Interviewer: The target is endoribonuclease YbeY from the Patescibacteria group: MKFVVANTARHSLPRVPFSMMKEKVLGKEYALSLVFVPPGKMQELNQHYRGKDVPTDILSFPLSKKTGEIYICMSAVKKKAPQFKMETATYLPFLFVHGMLHLQGHDHGKKMEALEKKFCKTLKIPTPYS

The starting binder is a nanobody: QWQLVESGGGLVQAGGSLRLSCTASGFTLGIGIVGWYRQTAGNEREWVAAISPSDFTAYADSVKGRFTISRDNAKNTVYLQMNSLKPEDTAVYYCAALRLDSSGSYLIDRYWGQGTPVTVSS

Structure prediction before any mutation:
Amino acid sequence: MKFVVANTARHSLPRVPFSMMKEKVLGKEYALSLVFVPPGKMQELNQHYRGKDVPTDILSFPLSKKTGEIYICMSAVKKKAPQFKMETATYLPFLFVHGMLHLQGHDHGKKMEALEKKFCKTLKIPTPYS
Amino acid sequence: QWQLVESGGGLVQAGGSLRLSCTASGFTLGIGIVGWYRQTAGNEREWVAAISPSDFTAYADSVKGRFTISRDNAKNTVYLQMNSLKPEDTAVYYCAALRLDSSGSYLIDRYWGQGTPVTVSS
């Protein structure tokens, strides 16, 4: 079981090819858990880990070198997408690539932007970069 | 003040079992990532197992199939059930809670307990 998706929020699961994207970015042997959560749960997680009493769009939790978990809050994704001049439908897949690269140990900077552009090009996903 | 306390270590014969506990005060483990680590003298701490807030689990190859990590949110406690113990499992066992950077996207450090020693005799 190398990829699990759980939806604990009240929306339908977004129609994004998460499994194919995970395989392209993390490889087949990486064990990934992707969890969609309501704003209250994301706010609780964000307060616990970052000290911020608001929901955020994504949190990435590496458990080991080959295992990790990503939390996504769709209401926060919808609010954040216009700030990047993107539609929710294109921002969410970009955000997922972003979260997976964090699981690999990448941090903000030119190298991460280059990797985001590379994978998003392969996956035919717009990026917020010019 | 955040604090983690390990317990349940001791002396056990090879093939035996122990259950370690990691209890938190000052914060809720149910929304945290908790890992178990072990250390022998003169070596760095070795990762053993981890559990996520959604109960997603991961294990080191050396313990897979023998150890089980679990959580009891009512007791604010994470457990490591260690079965089929081997002399090579002898170590001081530590639990740790994950810290993320200010962006919430990457691990920067861990909160550590004081450790509980486990000795597995032949």
């Amino acid at each position: 079981m190398k990829f699990v998706v759980a939806n604990t929020a009240r929306h339908s699961l977004p129609r994004v090819p998460f499994s194919m994207m995970k395989e392209k970015v993390l490889g087949k042997e990486y064990a990934l858990s992707l969890v969609f959560v309501p704003p209250g749960k994301m706010q609780e997680l964000n307060q616990h880990y970052r000290g911020k009493d608001v929901p955020t769009d994504i949190l990435s939790f590496p458990l080991s070198k080959k295992t990790g978990e990503i939390y996504i809050c769709m209401s926060a994704v919808k609010k954040k997408a216009p700030q990047f001049k993107m539609e929710t439908a294109t921002y969410l897949p970009f955000l997922f690539v972003h979260g997976m690269l964090h699981l690999q140990g990448h941090d903000h900077g030119k190298k991460m932007e280059a990797l985001e552009k590379k994978f998003c090009k392969t996956l035919k996903i717009p990026t917020p970069y010019s | 003040q955040w604090q983690l306390v390990e317990s349940g270590g001791g002396l056990v014969q090879a093939g035996g079992s122990l259950r370690l506990s990691c209890t938190a005060s000052g914060f809720t483990l149910g929304i945290g990532i908790v890992g178990w680590y072990r250390q022998t003298a003169g070596n760095e701490r070795e990762w053993v197992a981890a559990i996520s807030p959604s109960d997603f689990t991961a294990y080191a190859d050396s313990v897979k199939g023998r150890f089980t990590i679990s959580r009891d949110n009512a007791k604010n406690t994470v457990y490591l059930q260690m079965n089929s113990l081997k002399p090579e499992d002898t170590a001081v066992y530590y639990c740790a809670a994950l810290r993320l950077d200010s962006s919430g996207s990457y691990l920067i450090d861990r909160y550590w307990g004081q450790g509980t020693p486990v000795t597995v005799s032949s």

How does it sit?

Designer: Numbering sequentially along each chain, its CDR1 lies against the target helix carrying His48 and Tyr49. CDR2 covers the target strands around Leu63 and Glu69, and CDR3 reaches toward target Arg50 and His102. All structures and binding outcomes here are computed, not measured.

Interviewer: Binder Ser54 hydrogen-bonds to target Glu69 and, through backbone, Tyr71, while binder Ser105 rests against target His102. Would S54E+S105N be a gain or a loss?

Designer: A large predicted loss, with no reliable pose. Glutamate probably replaces a hydrogen bond to Glu69 with charge repulsion, though the two substitutions can't be separated.

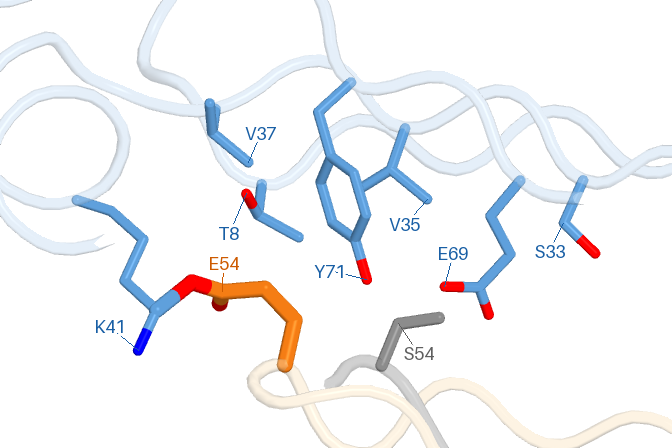
S54E near target Glu69 and Tyr71, with the old side chain gray, the new one orange and target residues blue. Each close-up shows one of several predicted models, with close polar atoms joined by dashes; a bond that most other predictions lack is treated as absent in the text.

Interviewer: Binder Gly32 grazes target His48 and Tyr49, and binder Phe56 covers target Ala31, Leu32, Ser33 and Thr67. How does binding shift, if at all, with G32L+F56V?

Designer: Sharply downward in the prediction, and the placement becomes uncertain. Valine may cover too little of the strands, or leucine may crowd CDR1.

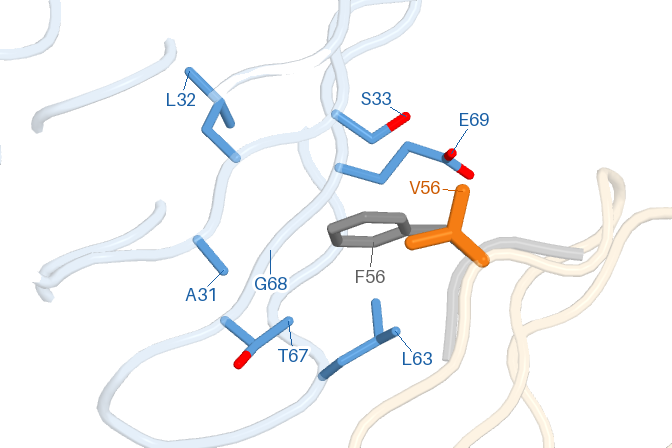
F56V laid onto the earlier pose, beside target Ala31, Leu32, Ser33 and Thr67.

Interviewer: Binder Ser103 brushes target Arg50 and His108. Does S103A strengthen, weaken or preserve binding?

Designer: Preserves it, by this estimate. Alanine still brushes Arg50, so the hydroxyl seems dispensable. Without a gain, the starting design remains the incumbent, the best so far, on which each variant is built.

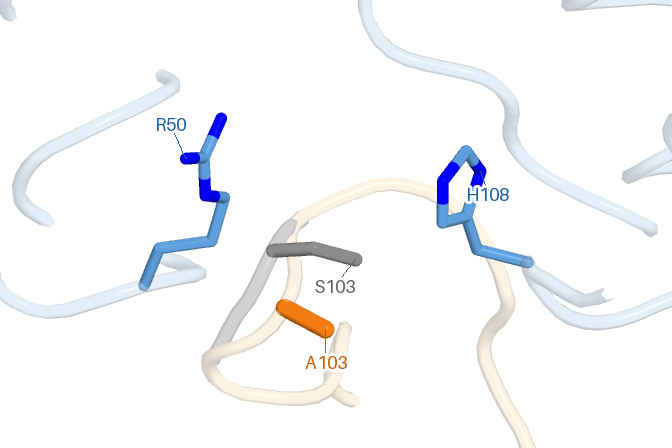
S103A beside target Arg50 and His108.

Interviewer: Binder Phe27 has no steady contact, while Ile33 meets target Phe61 and makes a backbone hydrogen bond to target Tyr49. Would F27G+I33E compromise the hold?

Designer: Yes, severely, with no dependable pose predicted. Burying a charge against an aromatic ring is probably costly, and glycine could also loosen the loop.

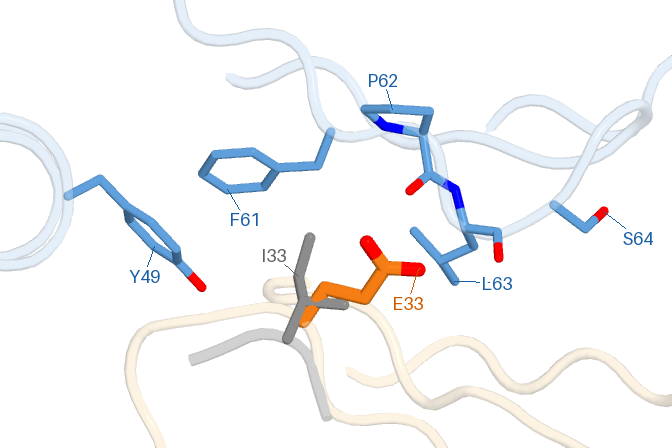
I33E laid onto the earlier pose, near target Tyr49, Phe61 and Leu63.

Interviewer: Back to binder Ser105, against target His102. Is S105A a gain or a loss?

Designer: Neither, as modelled. Alanine keeps that contact, suggesting a small side chain is enough. The incumbent stays.

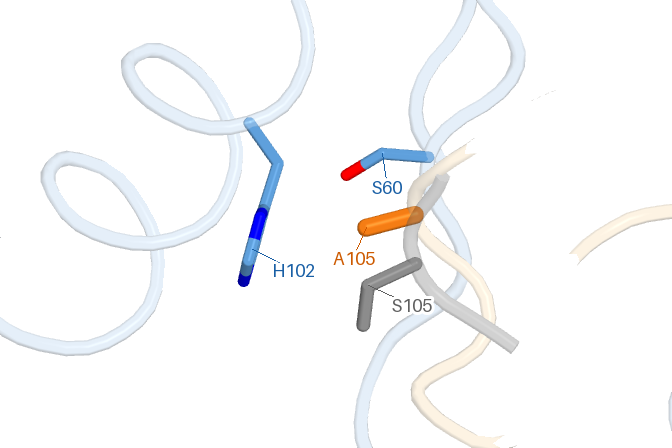
S105A beside target Ser60 and His102.

Interviewer: Binder Ser52 and Ser54 both hydrogen-bond to target Glu69, and Ser52 also touches target Leu63. Which way does S52H+S54D move binding?

Designer: Far downward, by prediction, leaving no settled pose. Histidine may be too bulky, and aspartate would face a like charge. Small hydroxyl donors seem well suited to that carboxylate.

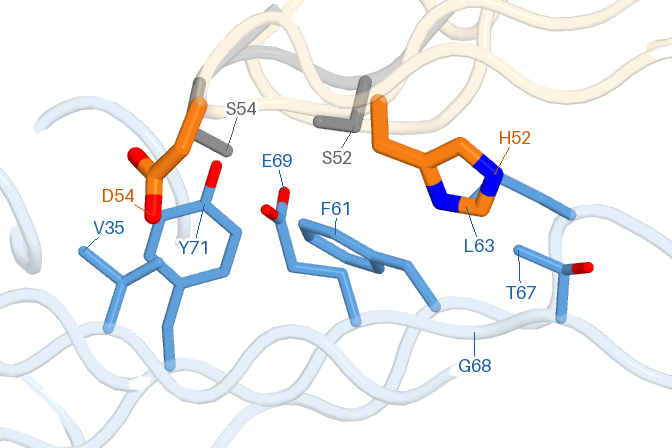
S52H+S54D laid onto the earlier pose, near target Leu63, Glu69 and Tyr71.

Interviewer: Binder Ile31 leans on target Glu44 and His48, with a backbone hydrogen bond to Tyr49. What is your estimate for I31E?

Designer: Much weaker predicted binding, without a trustworthy pose. Glutamate likely gives up nonpolar packing on the helix while bringing negative charge toward Glu44.

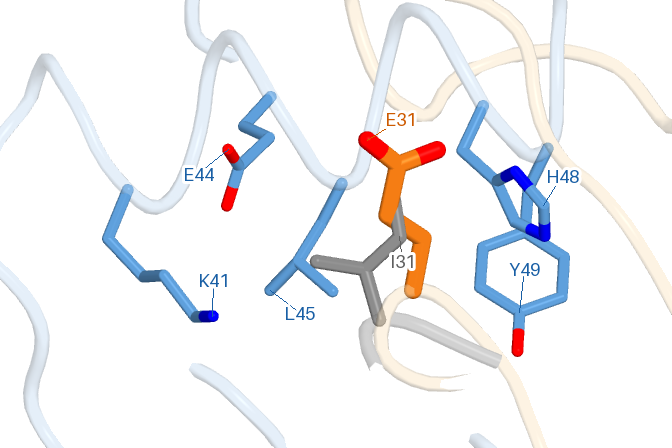
I31E laid onto the earlier pose, near target Glu44, His48 and Tyr49.

Interviewer: Binder Ile33 and Pro53 both touch target Phe61, and the proline also meets target Leu45. Would I33F+P53I compromise the hold?

Designer: Yes, the predicted hold is far poorer and the placement unresolved. Larger side chains may overfill this hydrophobic patch, or CDR2 may need proline's rigidity.

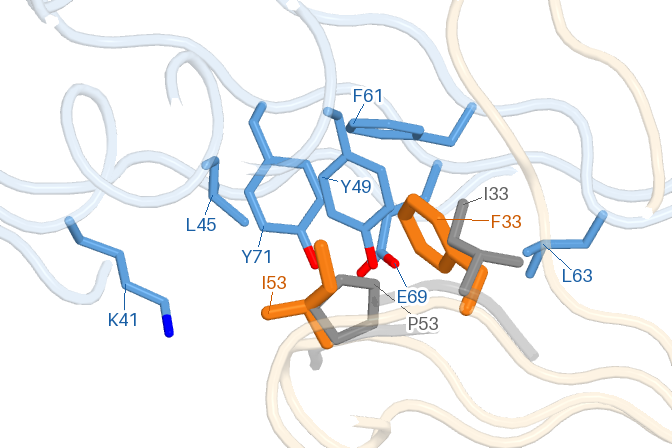
I33F+P53I near target Leu45, Tyr49 and Phe61.

Interviewer: Binder Ala50 sits against target Leu63. Is A50L a gain or a loss?

Designer: A heavy predicted loss, with no clear docking. Leucine suits the nonpolar chemistry, so size is the likely problem: alanine may already fill the space.

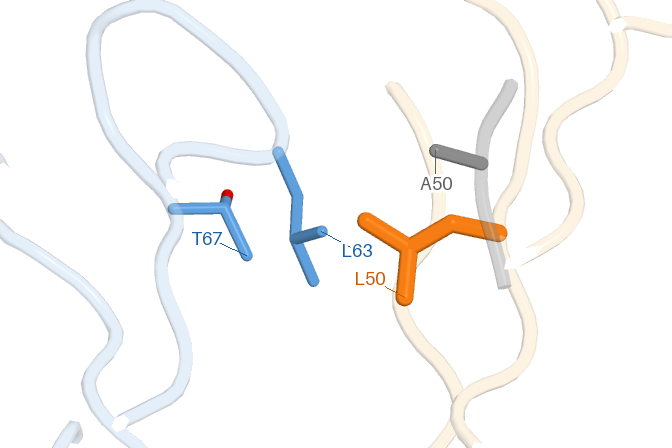
A50L beside target Leu63 and Thr67.

Interviewer: Binder Phe56 lies across the target strands, and binder Leu98 just reaches target Tyr49. How does binding shift with F56V+L98D?

Designer: Steeply downward, as computed, and the pose is uncertain. Both variants containing F56V fare badly, which casts suspicion on valine, but a new charge near Tyr49 could also be responsible.

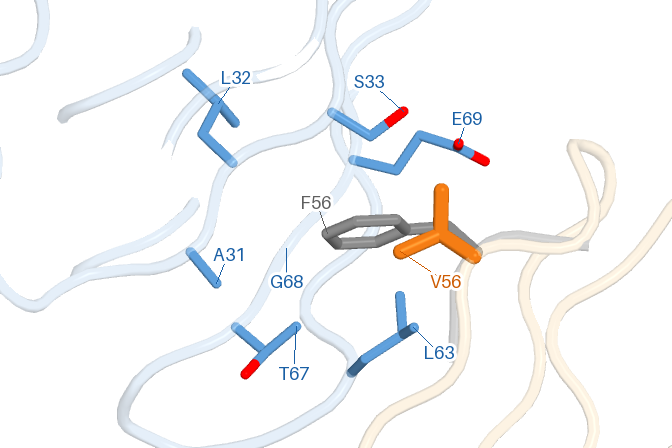
F56V laid onto the earlier pose, near target Ala31, Ser33 and Thr67.

Interviewer: At that same patch, by target Ala31 and Thr67, does F56Y alone strengthen, weaken or preserve binding?

Designer: Weakens it greatly, by this estimate, with no convincing pose. Tyrosine adds only a hydroxyl, which may find neither room nor a hydrogen-bond partner. Being aromatic apparently isn't enough.

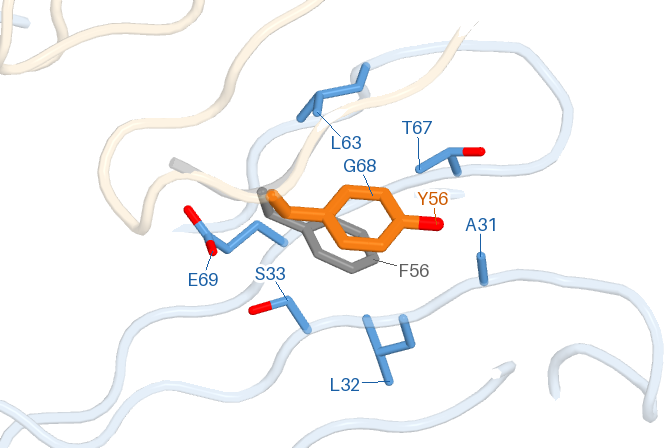
F56Y laid onto the earlier pose, near target Ala31, Leu32, Ser33 and Thr67.

Interviewer: Binder Pro53 nestles against target Leu45 and Phe61. Would P53R compromise the hold?

Designer: Yes, badly, and the prediction finds no firm placement. A long, charged side chain probably fits poorly between nonpolar neighbours. As with isoleucine, losing the compact ring may also matter.

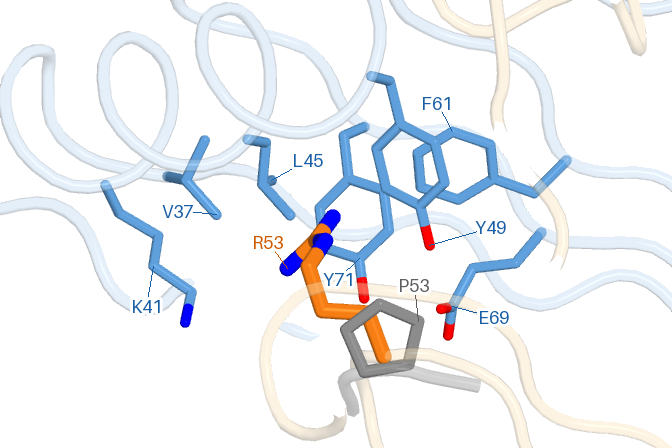
P53R laid onto the earlier pose, near target Leu45, Phe61 and Tyr71.

Interviewer: Binder Ala50 and Ser52 both contact target Leu63, with the serine bonded to target Glu69. Is A50Y+S52F a gain or a loss?

Designer: A large computed loss, without a credible pose. Two rings probably can't fit where small residues sit, and phenylalanine can't supply serine's hydrogen bond.

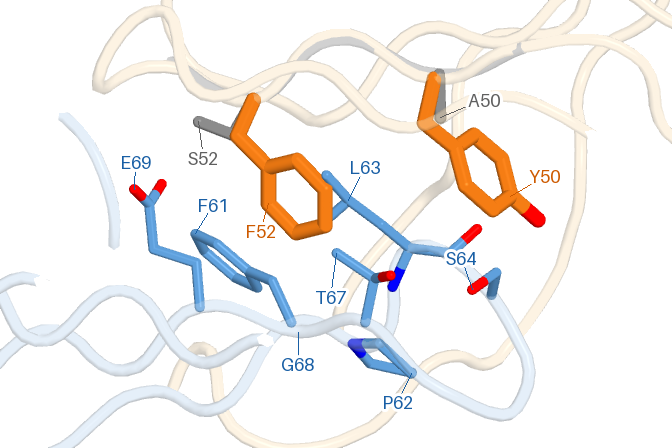
A50Y+S52F laid onto the earlier pose, near target Leu63 and Glu69.

Interviewer: Binder Ile33 contacts target Tyr49 and Phe61, while binder Gly104 skims target Arg50, Leu59 and Ser60. How does binding shift with I33L+G104M?

Designer: It doesn't appreciably, as predicted, so the incumbent stays. Leucine keeps the old contacts and adds target Leu63. Methionine lies against target Arg50, Ile58 and Leu59, and binder Asp101 no longer sits near the like charge of target Asp107. These apparent benefits don't explain the flat result; more contact need not mean a better design.

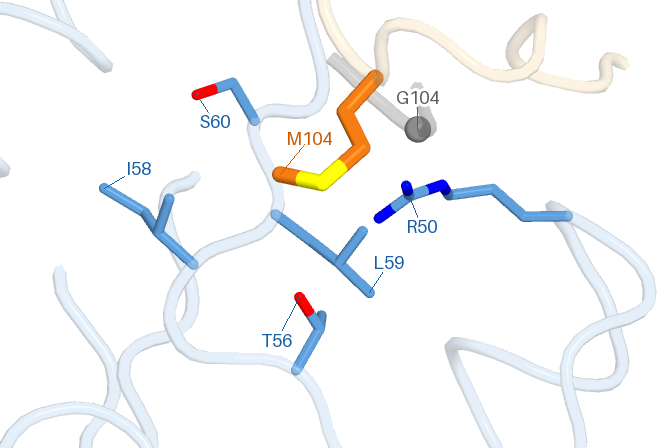
G104M beside target Arg50, Ile58 and Leu59.

Interviewer: Return to binder Ile31, against target Glu44 and His48. Does I31L strengthen, weaken or preserve binding?

Designer: Strengthens it, by this estimate, and the variant becomes the incumbent. Leucine keeps the His48 packing and the backbone bond to target Tyr49. It loses Glu44, and binder Pro53 loses target Phe61, so contacts alone don't explain the gain. Leucine's different branching may suit the helix while staying nonpolar, unlike glutamate.

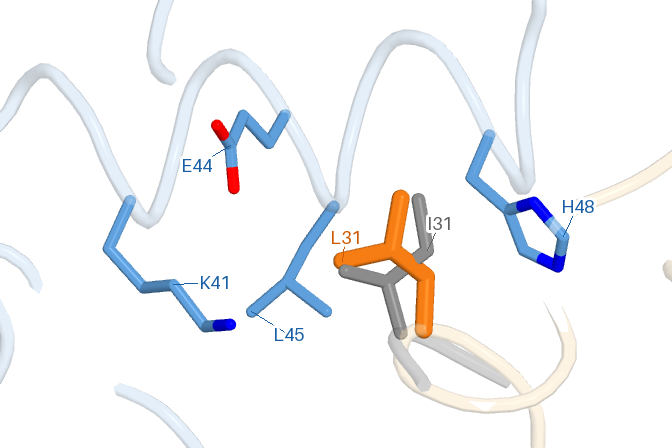
I31L beside target Glu44, Leu45 and His48.

Interviewer: In this incumbent, binder Ala58 rests on target Thr67, and binder Asp101 has no steady contact. Would adding A58G+D101G compromise the hold?

Designer: Unlikely; the hold is predicted to tighten, and both substitutions join I31L in the incumbent. Gly58 only grazes Thr67, and Gly101 has no lasting contact. Elsewhere, binder Trp47 gains a hydrogen bond to the backbone of target Leu63, binder Pro53 meets target Tyr71, and binder Leu98 meets target Phe61. The glycines may let their neighbours settle, or removing the charge may help, but neither substitution can take sole credit.

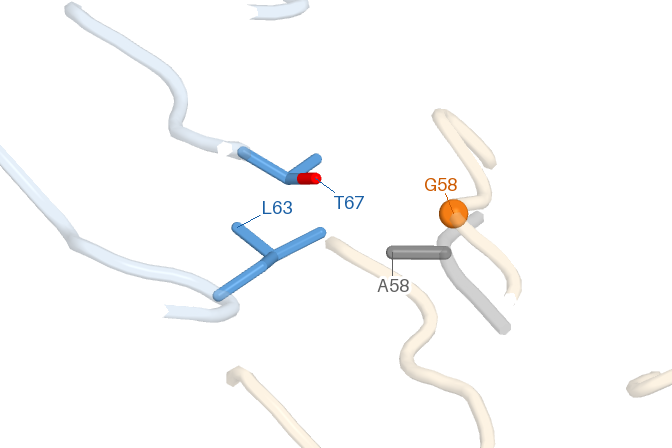
A58G beside target Leu63 and Thr67.

Interviewer: Binder Thr28 lightly touches target His48. Would adding T28I be a gain or a loss?

Designer: A predicted loss, so threonine stays. Isoleucine still only brushes His48, while binder Trp47 loses its bond to target Leu63 and binder Tyr106 its packing against target Arg50. The effect seems indirect, perhaps a change in how the nanobody sits.

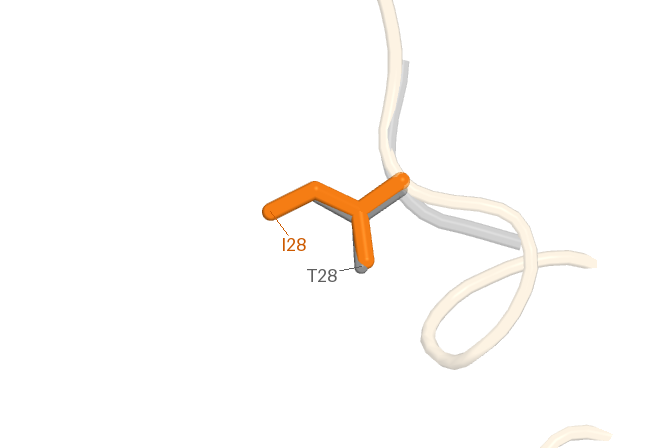
T28I, with no target residue close enough to be drawn.

Interviewer: Which design is best overall?

Designer: I31L+A58G+D101G, which is predicted to bind far better than the start and has a confidently modelled interface: QWQLVESGGGLVQAGGSLRLSCTASGFTLGLGIVGWYRQTAGNEREWVAAISPSDFTGYADSVKGRFTISRDNAKNTVYLQMNSLKPEDTAVYYCAALRLGSSGSYLIDRYWGQGTPVTVSS

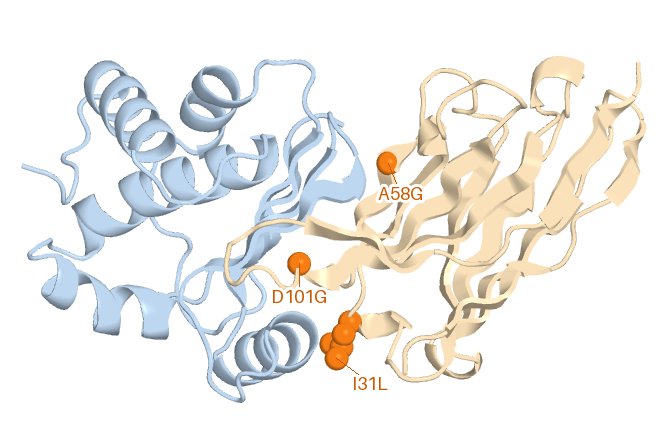
The final complex, with the target pale blue, the binder pale orange and I31L+A58G+D101G as orange spheres.

Interviewer: What does this target want from a binder?

Designer: The predictions favor a close, largely nonpolar fit with a few well-placed hydrogen bonds. In CDR1, that means leucine at 31 against target His48 and an aliphatic residue at 33 against target Phe61 and Leu63, both making backbone bonds to target Tyr49.

In CDR2, they favor small Ala50 against target Leu63, serines at 52 and 54 bonding to target Glu69, compact Pro53 against target Leu45 and Tyr71, and Phe56 across the strands.

In CDR3, the leucines at 98 and 100 cover target Phe61 and Tyr49, and binder Tyr106 hydrogen-bonds to target Arg50, Ser60 and Asp107, though no variant isolates these side chains. Binder positions 103 and 105 tolerate alanine, and glycines at 58 and 101 are favored as a pair.

The predictions argue against acid at binder position 31, bulk at 50, arginine at 53, tyrosine at 56 and isoleucine at 28. On the less certain evidence of paired substitutions, they also disfavor acids at 33 or 54 and rings at 33 or 52.